Student: The target is 4a-hydroxytetrahydrobiopterin dehydratase from Bacteroidota. Its site combines a largely hydrophobic helix face with a neighbouring strand and loops.

The target sequence is: MERILQKQWEEKDKKLYKAVIFKDFQEAFLFMIRVAFLAEKNNHHPKWTNEWNKVEIWLYTHDAGDVVTEKDRNLAKEIDKLLEVEIR

The starting 76-residue minibinder is: SLKFKKVKTKKQRRAARRFQRFVLRSVKMVKRTLDGEDMTDEEVEDLIDRALGKGTVVDLGLKTGKGSFTLAPPNQ

The predicted pose of the binder on its target:
């Protein structure tokens, strides 16, 4: 079975950062859709990019002066939960 | 809604339509999984604009084999 590759959230430049590598573009995109629903539920959205099977995510709160807040930490935890249940 | 790079030929336009249908199916599938609810195509397009950013551009990567998105972040 193929596995995703990911690193723990890294706090740098006053943002939480994570990169996730999926087996292909469709899996990466499906993950982004799941995160989109989380972002809508929390009314808090990431800055993120996708390149083929790679998704990069930056979390920070603009209204707090572009720094990490509890909104960012909560969204990060929910994103990690999404990644825990994929592939068993 | 999604915009596509490099969609001038018939092959490229066909690939863009296939990808758009994949997007609609994927979002609807996730919604049904989360809430047991259906979405209309228009509701999916509105979600895409809010979540991925209006003006998001897709490169299908037909020559390289590697597709990608250039996302516009929403306001927070």

How should I read the comparisons?

Tutor: Structures and binding changes alike come from a computational model of the interface, not from measurement. Each design makes a substitution in the best design so far and is compared with it.

Student: In the binder's first helix, Lys31 rests against target Phe37. What does p.Lys31Asp do?

Tutor: It is predicted to impair binding, and the model cannot place the binder reliably. Aspartate probably lacks the reach to cover the ring, and it suits helices less well.

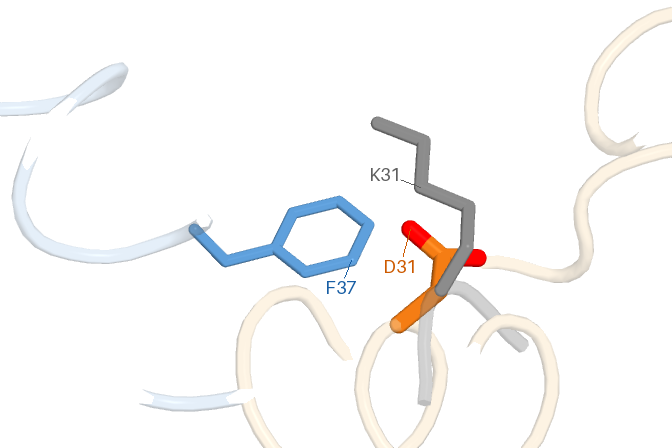
The p.Lys31Asp site with target Phe37, showing the old side chain in gray, the new one in orange and target residues in blue. Here and below, any dashes link polar atoms that lie close in one sampled model; some don't hold up in repeat predictions, and the text doesn't count them.

Student: Binder Ala51, in the second helix, touches target Ala36. What about p.Ala51Phe?

Tutor: It ranks about the same, so alanine stays. The ring also reaches target Ala39, His45, Pro46 and Trp48, but binder Arg50 loses packing against target Glu40, as does binder Phe69 against target Phe25 and Phe29. These effects may cancel.

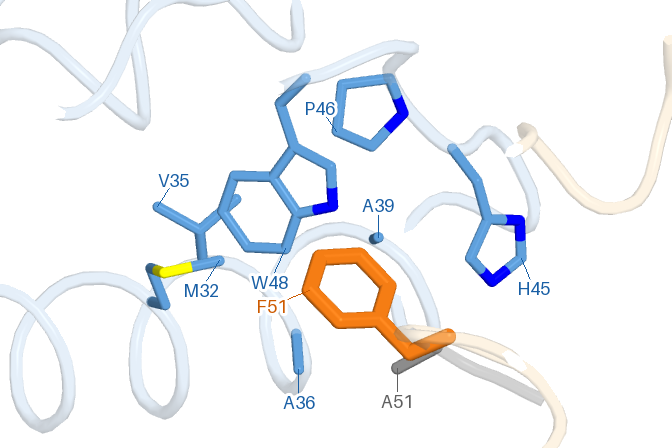
The p.Ala51Phe site with target Ala36, Ala39, His45, Pro46 and Trp48.

Student: Ser68, in the binder's second strand, grazes target Phe25, Asn50, Glu51 and Trp52. How does p.Ser68Trp fare?

Tutor: This design is less likely to bind, by the model. No dependable arrangement emerges, perhaps because tryptophan is too bulky here.

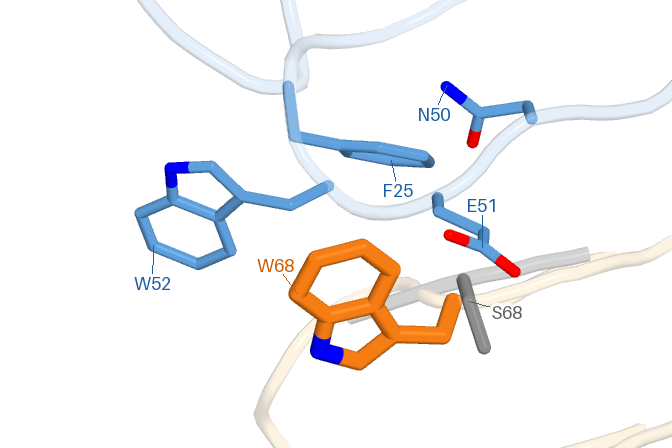
A view of p.Ser68Trp with target Phe25, Asn50, Glu51 and Trp52.

Student: On that strand, binder Phe69 contacts target Phe25, Phe29 and Asn50. What follows from p.Phe69Leu?

Tutor: A large predicted gain, and it is carried forward. Leucine keeps those partners, adds target Met32 and makes a backbone hydrogen bond to Asn50, although binder Phe22 loses target Phe29. A smaller, branched hydrophobic group probably fits better among these rings.

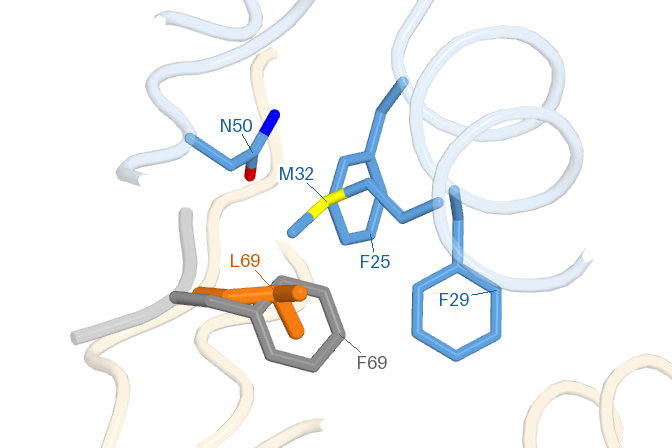
A view of p.Phe69Leu with target Phe25, Phe29, Met32 and Asn50.

Student: Binder Ser26, in the first helix, only brushes target Leu30. And p.Ser26Thr?

Tutor: It ranks lower and is set aside. Threonine meets target Phe29 and Leu30, and binder Phe22 regains Phe29, so the contacts do not explain the loss.

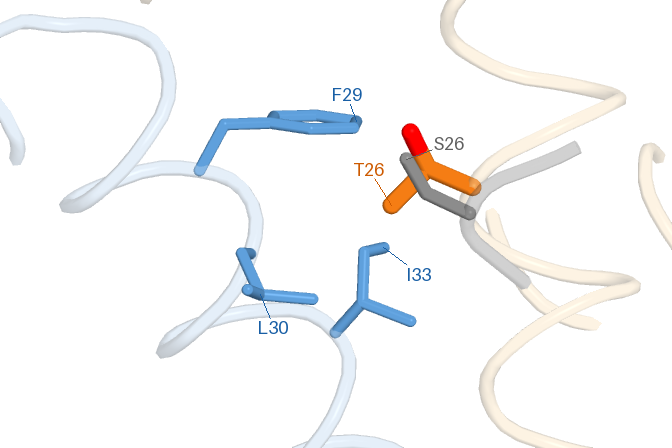
The p.Ser26Thr site with target Phe29, Leu30 and Ile33.

Student: Gly67, in a binder loop, shares a backbone-to-backbone hydrogen bond with target Trp52. What happens with p.Gly67Pro?

Tutor: It is predicted to stabilize the complex and joins Leu69 in the best design so far. Proline keeps the bond and adds packing against target Phe25, while target Phe29 trades binder Phe19 for binder Phe22. The proline ring may hold the loop in a suitable shape.

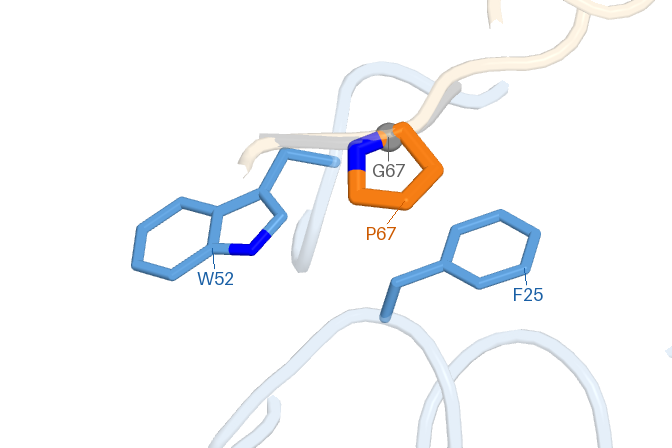
A close-up of p.Gly67Pro with target Phe25 and Trp52.

Student: Binder Phe22, in the first helix, lies against target Gln26 and Phe29. How does p.Phe22Tyr compare?

Tutor: Predicted binding is essentially unchanged, so phenylalanine remains. Tyrosine has the same partners, suggesting that the ring matters and the hydroxyl adds little.

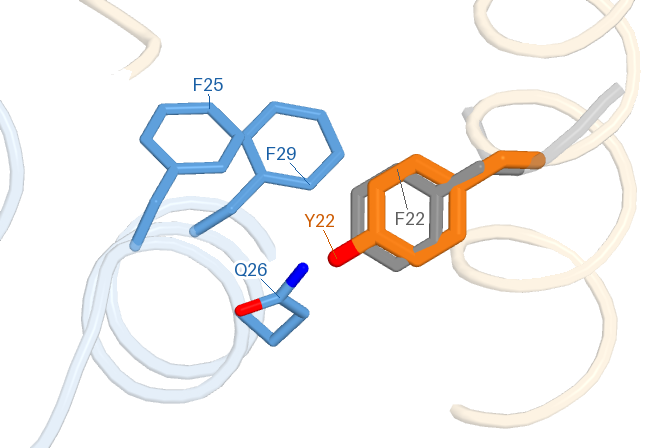
A view of p.Phe22Tyr with target Phe25, Gln26 and Phe29.

Student: Binder loop residue Lys66 leans on target Trp52. What does p.Lys66Gly give?

Tutor: A predicted loss. Glycine hardly reaches Trp52, though binder Gly65 gains a backbone hydrogen bond to it. That probably cannot replace lysine's hydrocarbon stretch against the ring, and glycine may also loosen the loop.

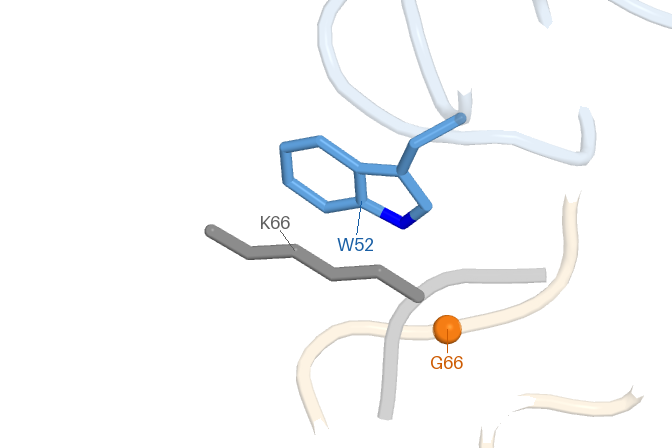
The p.Lys66Gly site with target Trp52.

Student: Binder Arg50, in the second helix, packs against target Glu40 and forms a salt bridge with it. What about p.Arg50Lys?

Tutor: It is predicted to destabilize the complex. Lysine still touches Glu40, and binder Leu47 picks up target Ala36, but the salt bridge disappears. Arginine's reach and geometry seem to matter beyond its charge.

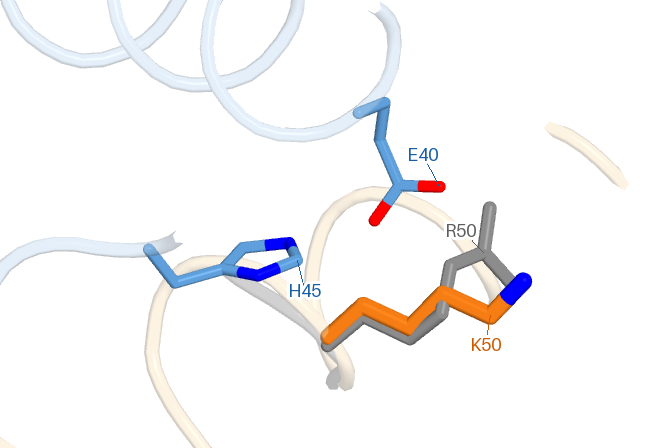
A close-up of p.Arg50Lys with target Glu40 and His45.

Student: Binder Leu69 contacts target Phe25, Phe29, Met32 and Asn50. What does the reversal p.Leu69Phe do with Pro67 present?

Tutor: The design ranks lower. Phenylalanine keeps the backbone hydrogen bond to Asn50 but loses Met32, which points to side-chain fit as leucine's advantage.

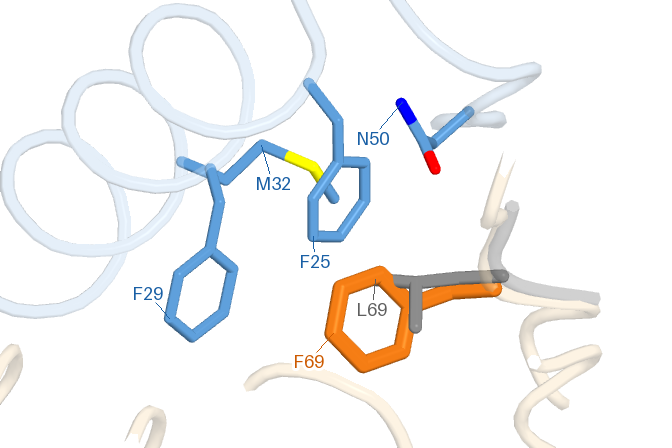
The p.Leu69Phe site with target Phe25, Phe29, Met32 and Asn50.

Student: Binder Leu52, in the second helix, sits against target Trp48. How does p.Leu52Lys fare?

Tutor: By the model, it is far less likely to bind. Lysine finds no lasting partner, binder Ala51 loses target Ala36 and a backbone hydrogen bond to Trp48, and binder Phe22 loses target Gln26. Binder residues 69 to 71 gain contacts along the target strand, but apparently these cannot offset putting a charge in a hydrophobic spot.

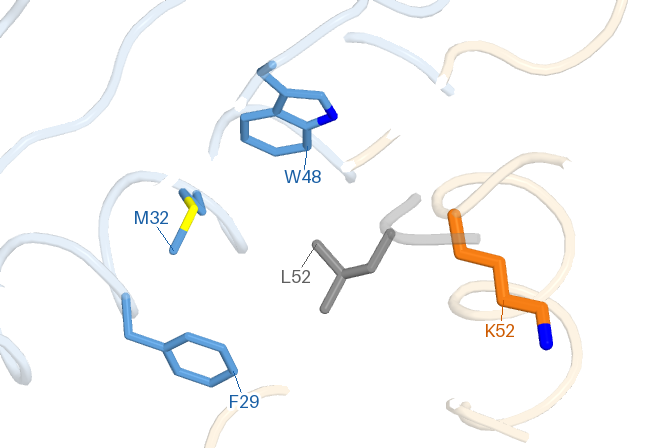
A view of p.Leu52Lys with target Phe29, Met32 and Trp48.

Student: Leu71, in a binder loop, nestles against target Met32, Trp48 and Thr49. And p.Leu71Tyr?

Tutor: That brings a large predicted loss. Tyrosine only skims Trp48, and binder Ala51 loses its backbone hydrogen bond to that residue. The long, rigid side chain probably cannot fit leucine's space.

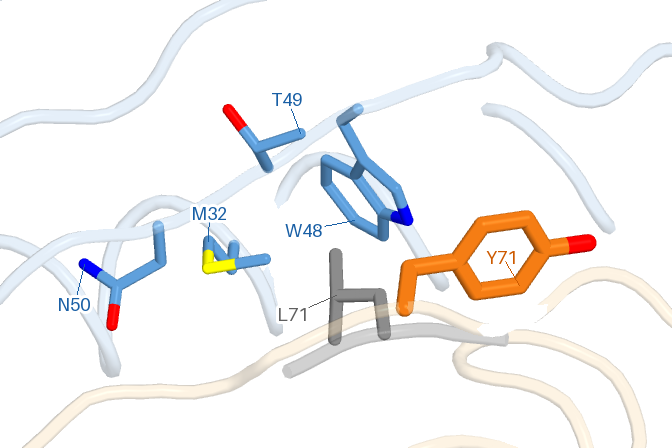
A close-up of p.Leu71Tyr with target Met32, Trp48, Thr49 and Asn50.

Student: Back at binder Leu69, beside target Phe25, Phe29, Met32 and Asn50, what does p.Leu69Lys do?

Tutor: It is predicted to impair binding severely, leaving no trustworthy placement. Burying a charge in this hydrophobic cluster is the likely cost.

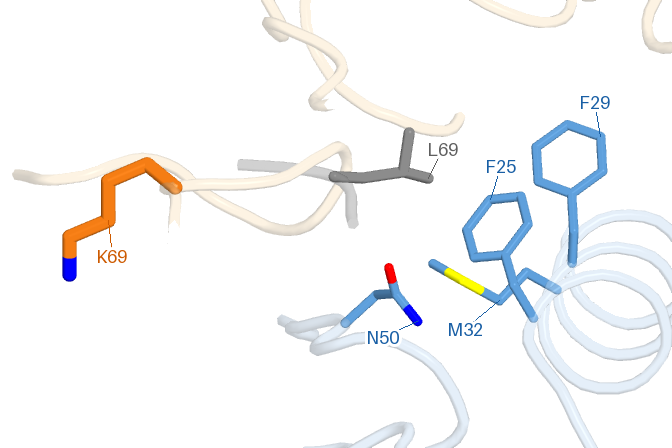
The p.Leu69Lys variant laid onto the earlier design's pose, with target Phe25, Phe29, Met32 and Asn50.

Student: In the best design so far, binder Ser26 touches target Phe29. What does p.Ser26Thr do here?

Tutor: It is predicted to improve binding and is kept. Threonine contacts target Phe29 and Leu30, as it does in the earlier design where it ranks lower. The two differ only by binder Pro67, which may shift the interface so that the extra methyl group fits better. A substitution's value can depend on its background.

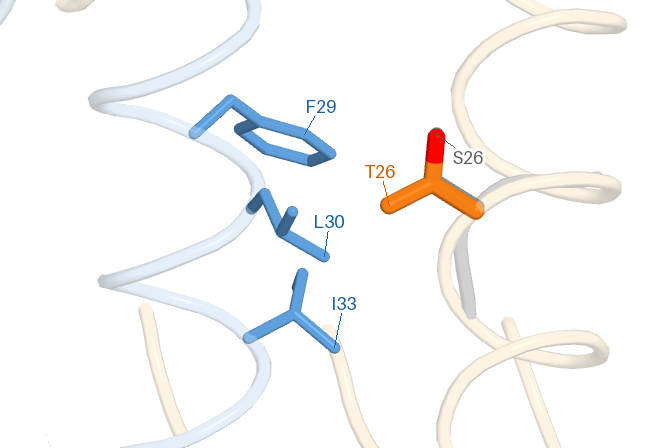
A view of p.Ser26Thr with target Phe29, Leu30 and Ile33.

Student: Binder Pro67 touches target Phe25 and hydrogen-bonds to the backbone of target Trp52. What about p.Pro67Leu?

Tutor: It ranks far lower, and the binder's position becomes uncertain. Leucine lacks proline's constraint and is much bulkier than glycine, so loop shape and room probably count for more than hydrophobicity.

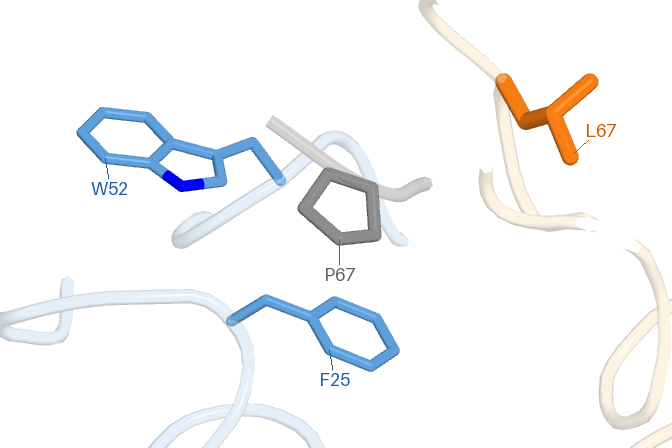
The p.Pro67Leu variant overlaid on the earlier design's pose, with target Phe25 and Trp52.

Student: Binder Phe22 still meets target Gln26 and Phe29. How does p.Phe22Val compare?

Tutor: The model makes it less likely to bind. Valine holds no consistent contact, and binder Thr26 loses target Leu30. Since tyrosine is tolerated, this position seems to need an aromatic ring's reach.

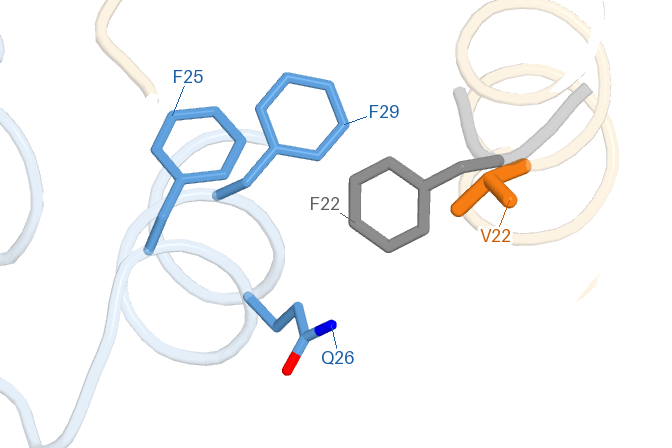
The p.Phe22Val site with target Phe25, Gln26 and Phe29.

Student: What if binder Leu69, against target Phe25, Phe29, Met32 and Asn50, takes p.Leu69Asn?

Tutor: The predicted loss is large, with no reliable complex. Asparagine is close to leucine in size but polar, suggesting that size alone is insufficient here.

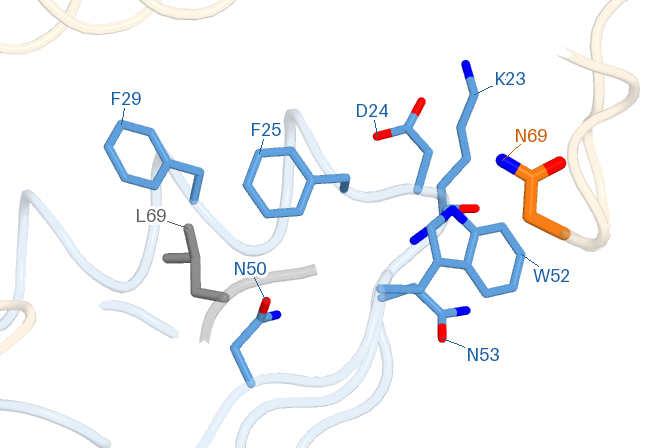
The p.Leu69Asn variant laid onto the earlier design's pose, with target residues including Phe25, Phe29, Asn50 and Trp52.

Student: Binder loop residue Gly65 makes only glancing contact with target Trp52. What comes of p.Gly65Met?

Tutor: It is predicted to destabilize the complex. Methionine's contact is just as marginal, so the contacts offer no explanation. The loop may need glycine's backbone freedom.

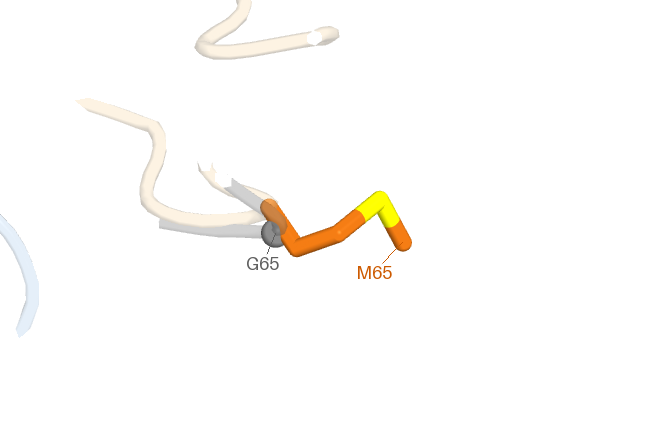
A close-up of p.Gly65Met, with no target residue near enough to be drawn.

Student: Which design ranks highest overall?

Tutor: The one carrying p.Ser26Thr/p.Gly67Pro/p.Phe69Leu. It ranks far higher than the start, and its interface is predicted with confidence.

Its sequence is: SLKFKKVKTKKQRRAARRFQRFVLRTVKMVKRTLDGEDMTDEEVEDLIDRALGKGTVVDLGLKTGKPSLTLAPPNQ

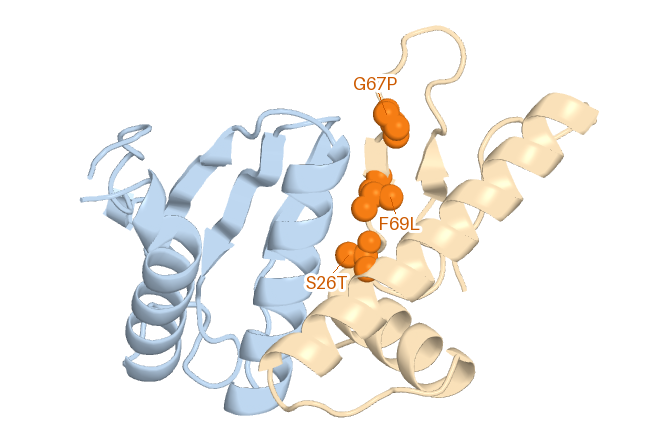
The whole final complex, with the target pale blue, the binder pale orange and the side chains that differ from the start as orange spheres.

Student: What does this target want from a binder?

Tutor: The predictions favor closely fitted hydrophobic side chains around target Phe25, Phe29, Met32 and Trp48, with leucine preferred at binder positions 52, 69 and 71. Beside target Trp52, they favor a binder loop with Gly65, Lys66 and Pro67, followed by a small Ser68 that hydrogen-bonds to the target backbone.

Along the target helix, they favor an aromatic ring at binder position 22, threonine at 26 when Pro67 is present, and arginine at 50 to pair with target Glu40. Binder Val27, Val30, Lys31, Leu34, Met39 and Leu47 cover target Phe37, though only Lys31 is varied here.

They disfavor charge at binder position 52, polar or charged groups at 69, bulky rings at 68, 69 and 71, leucine at 67, and shortened side chains at 22, 31 and 66. Above all, they favor additions that fit the existing interface, since extra contacts alone do not ensure a predicted gain.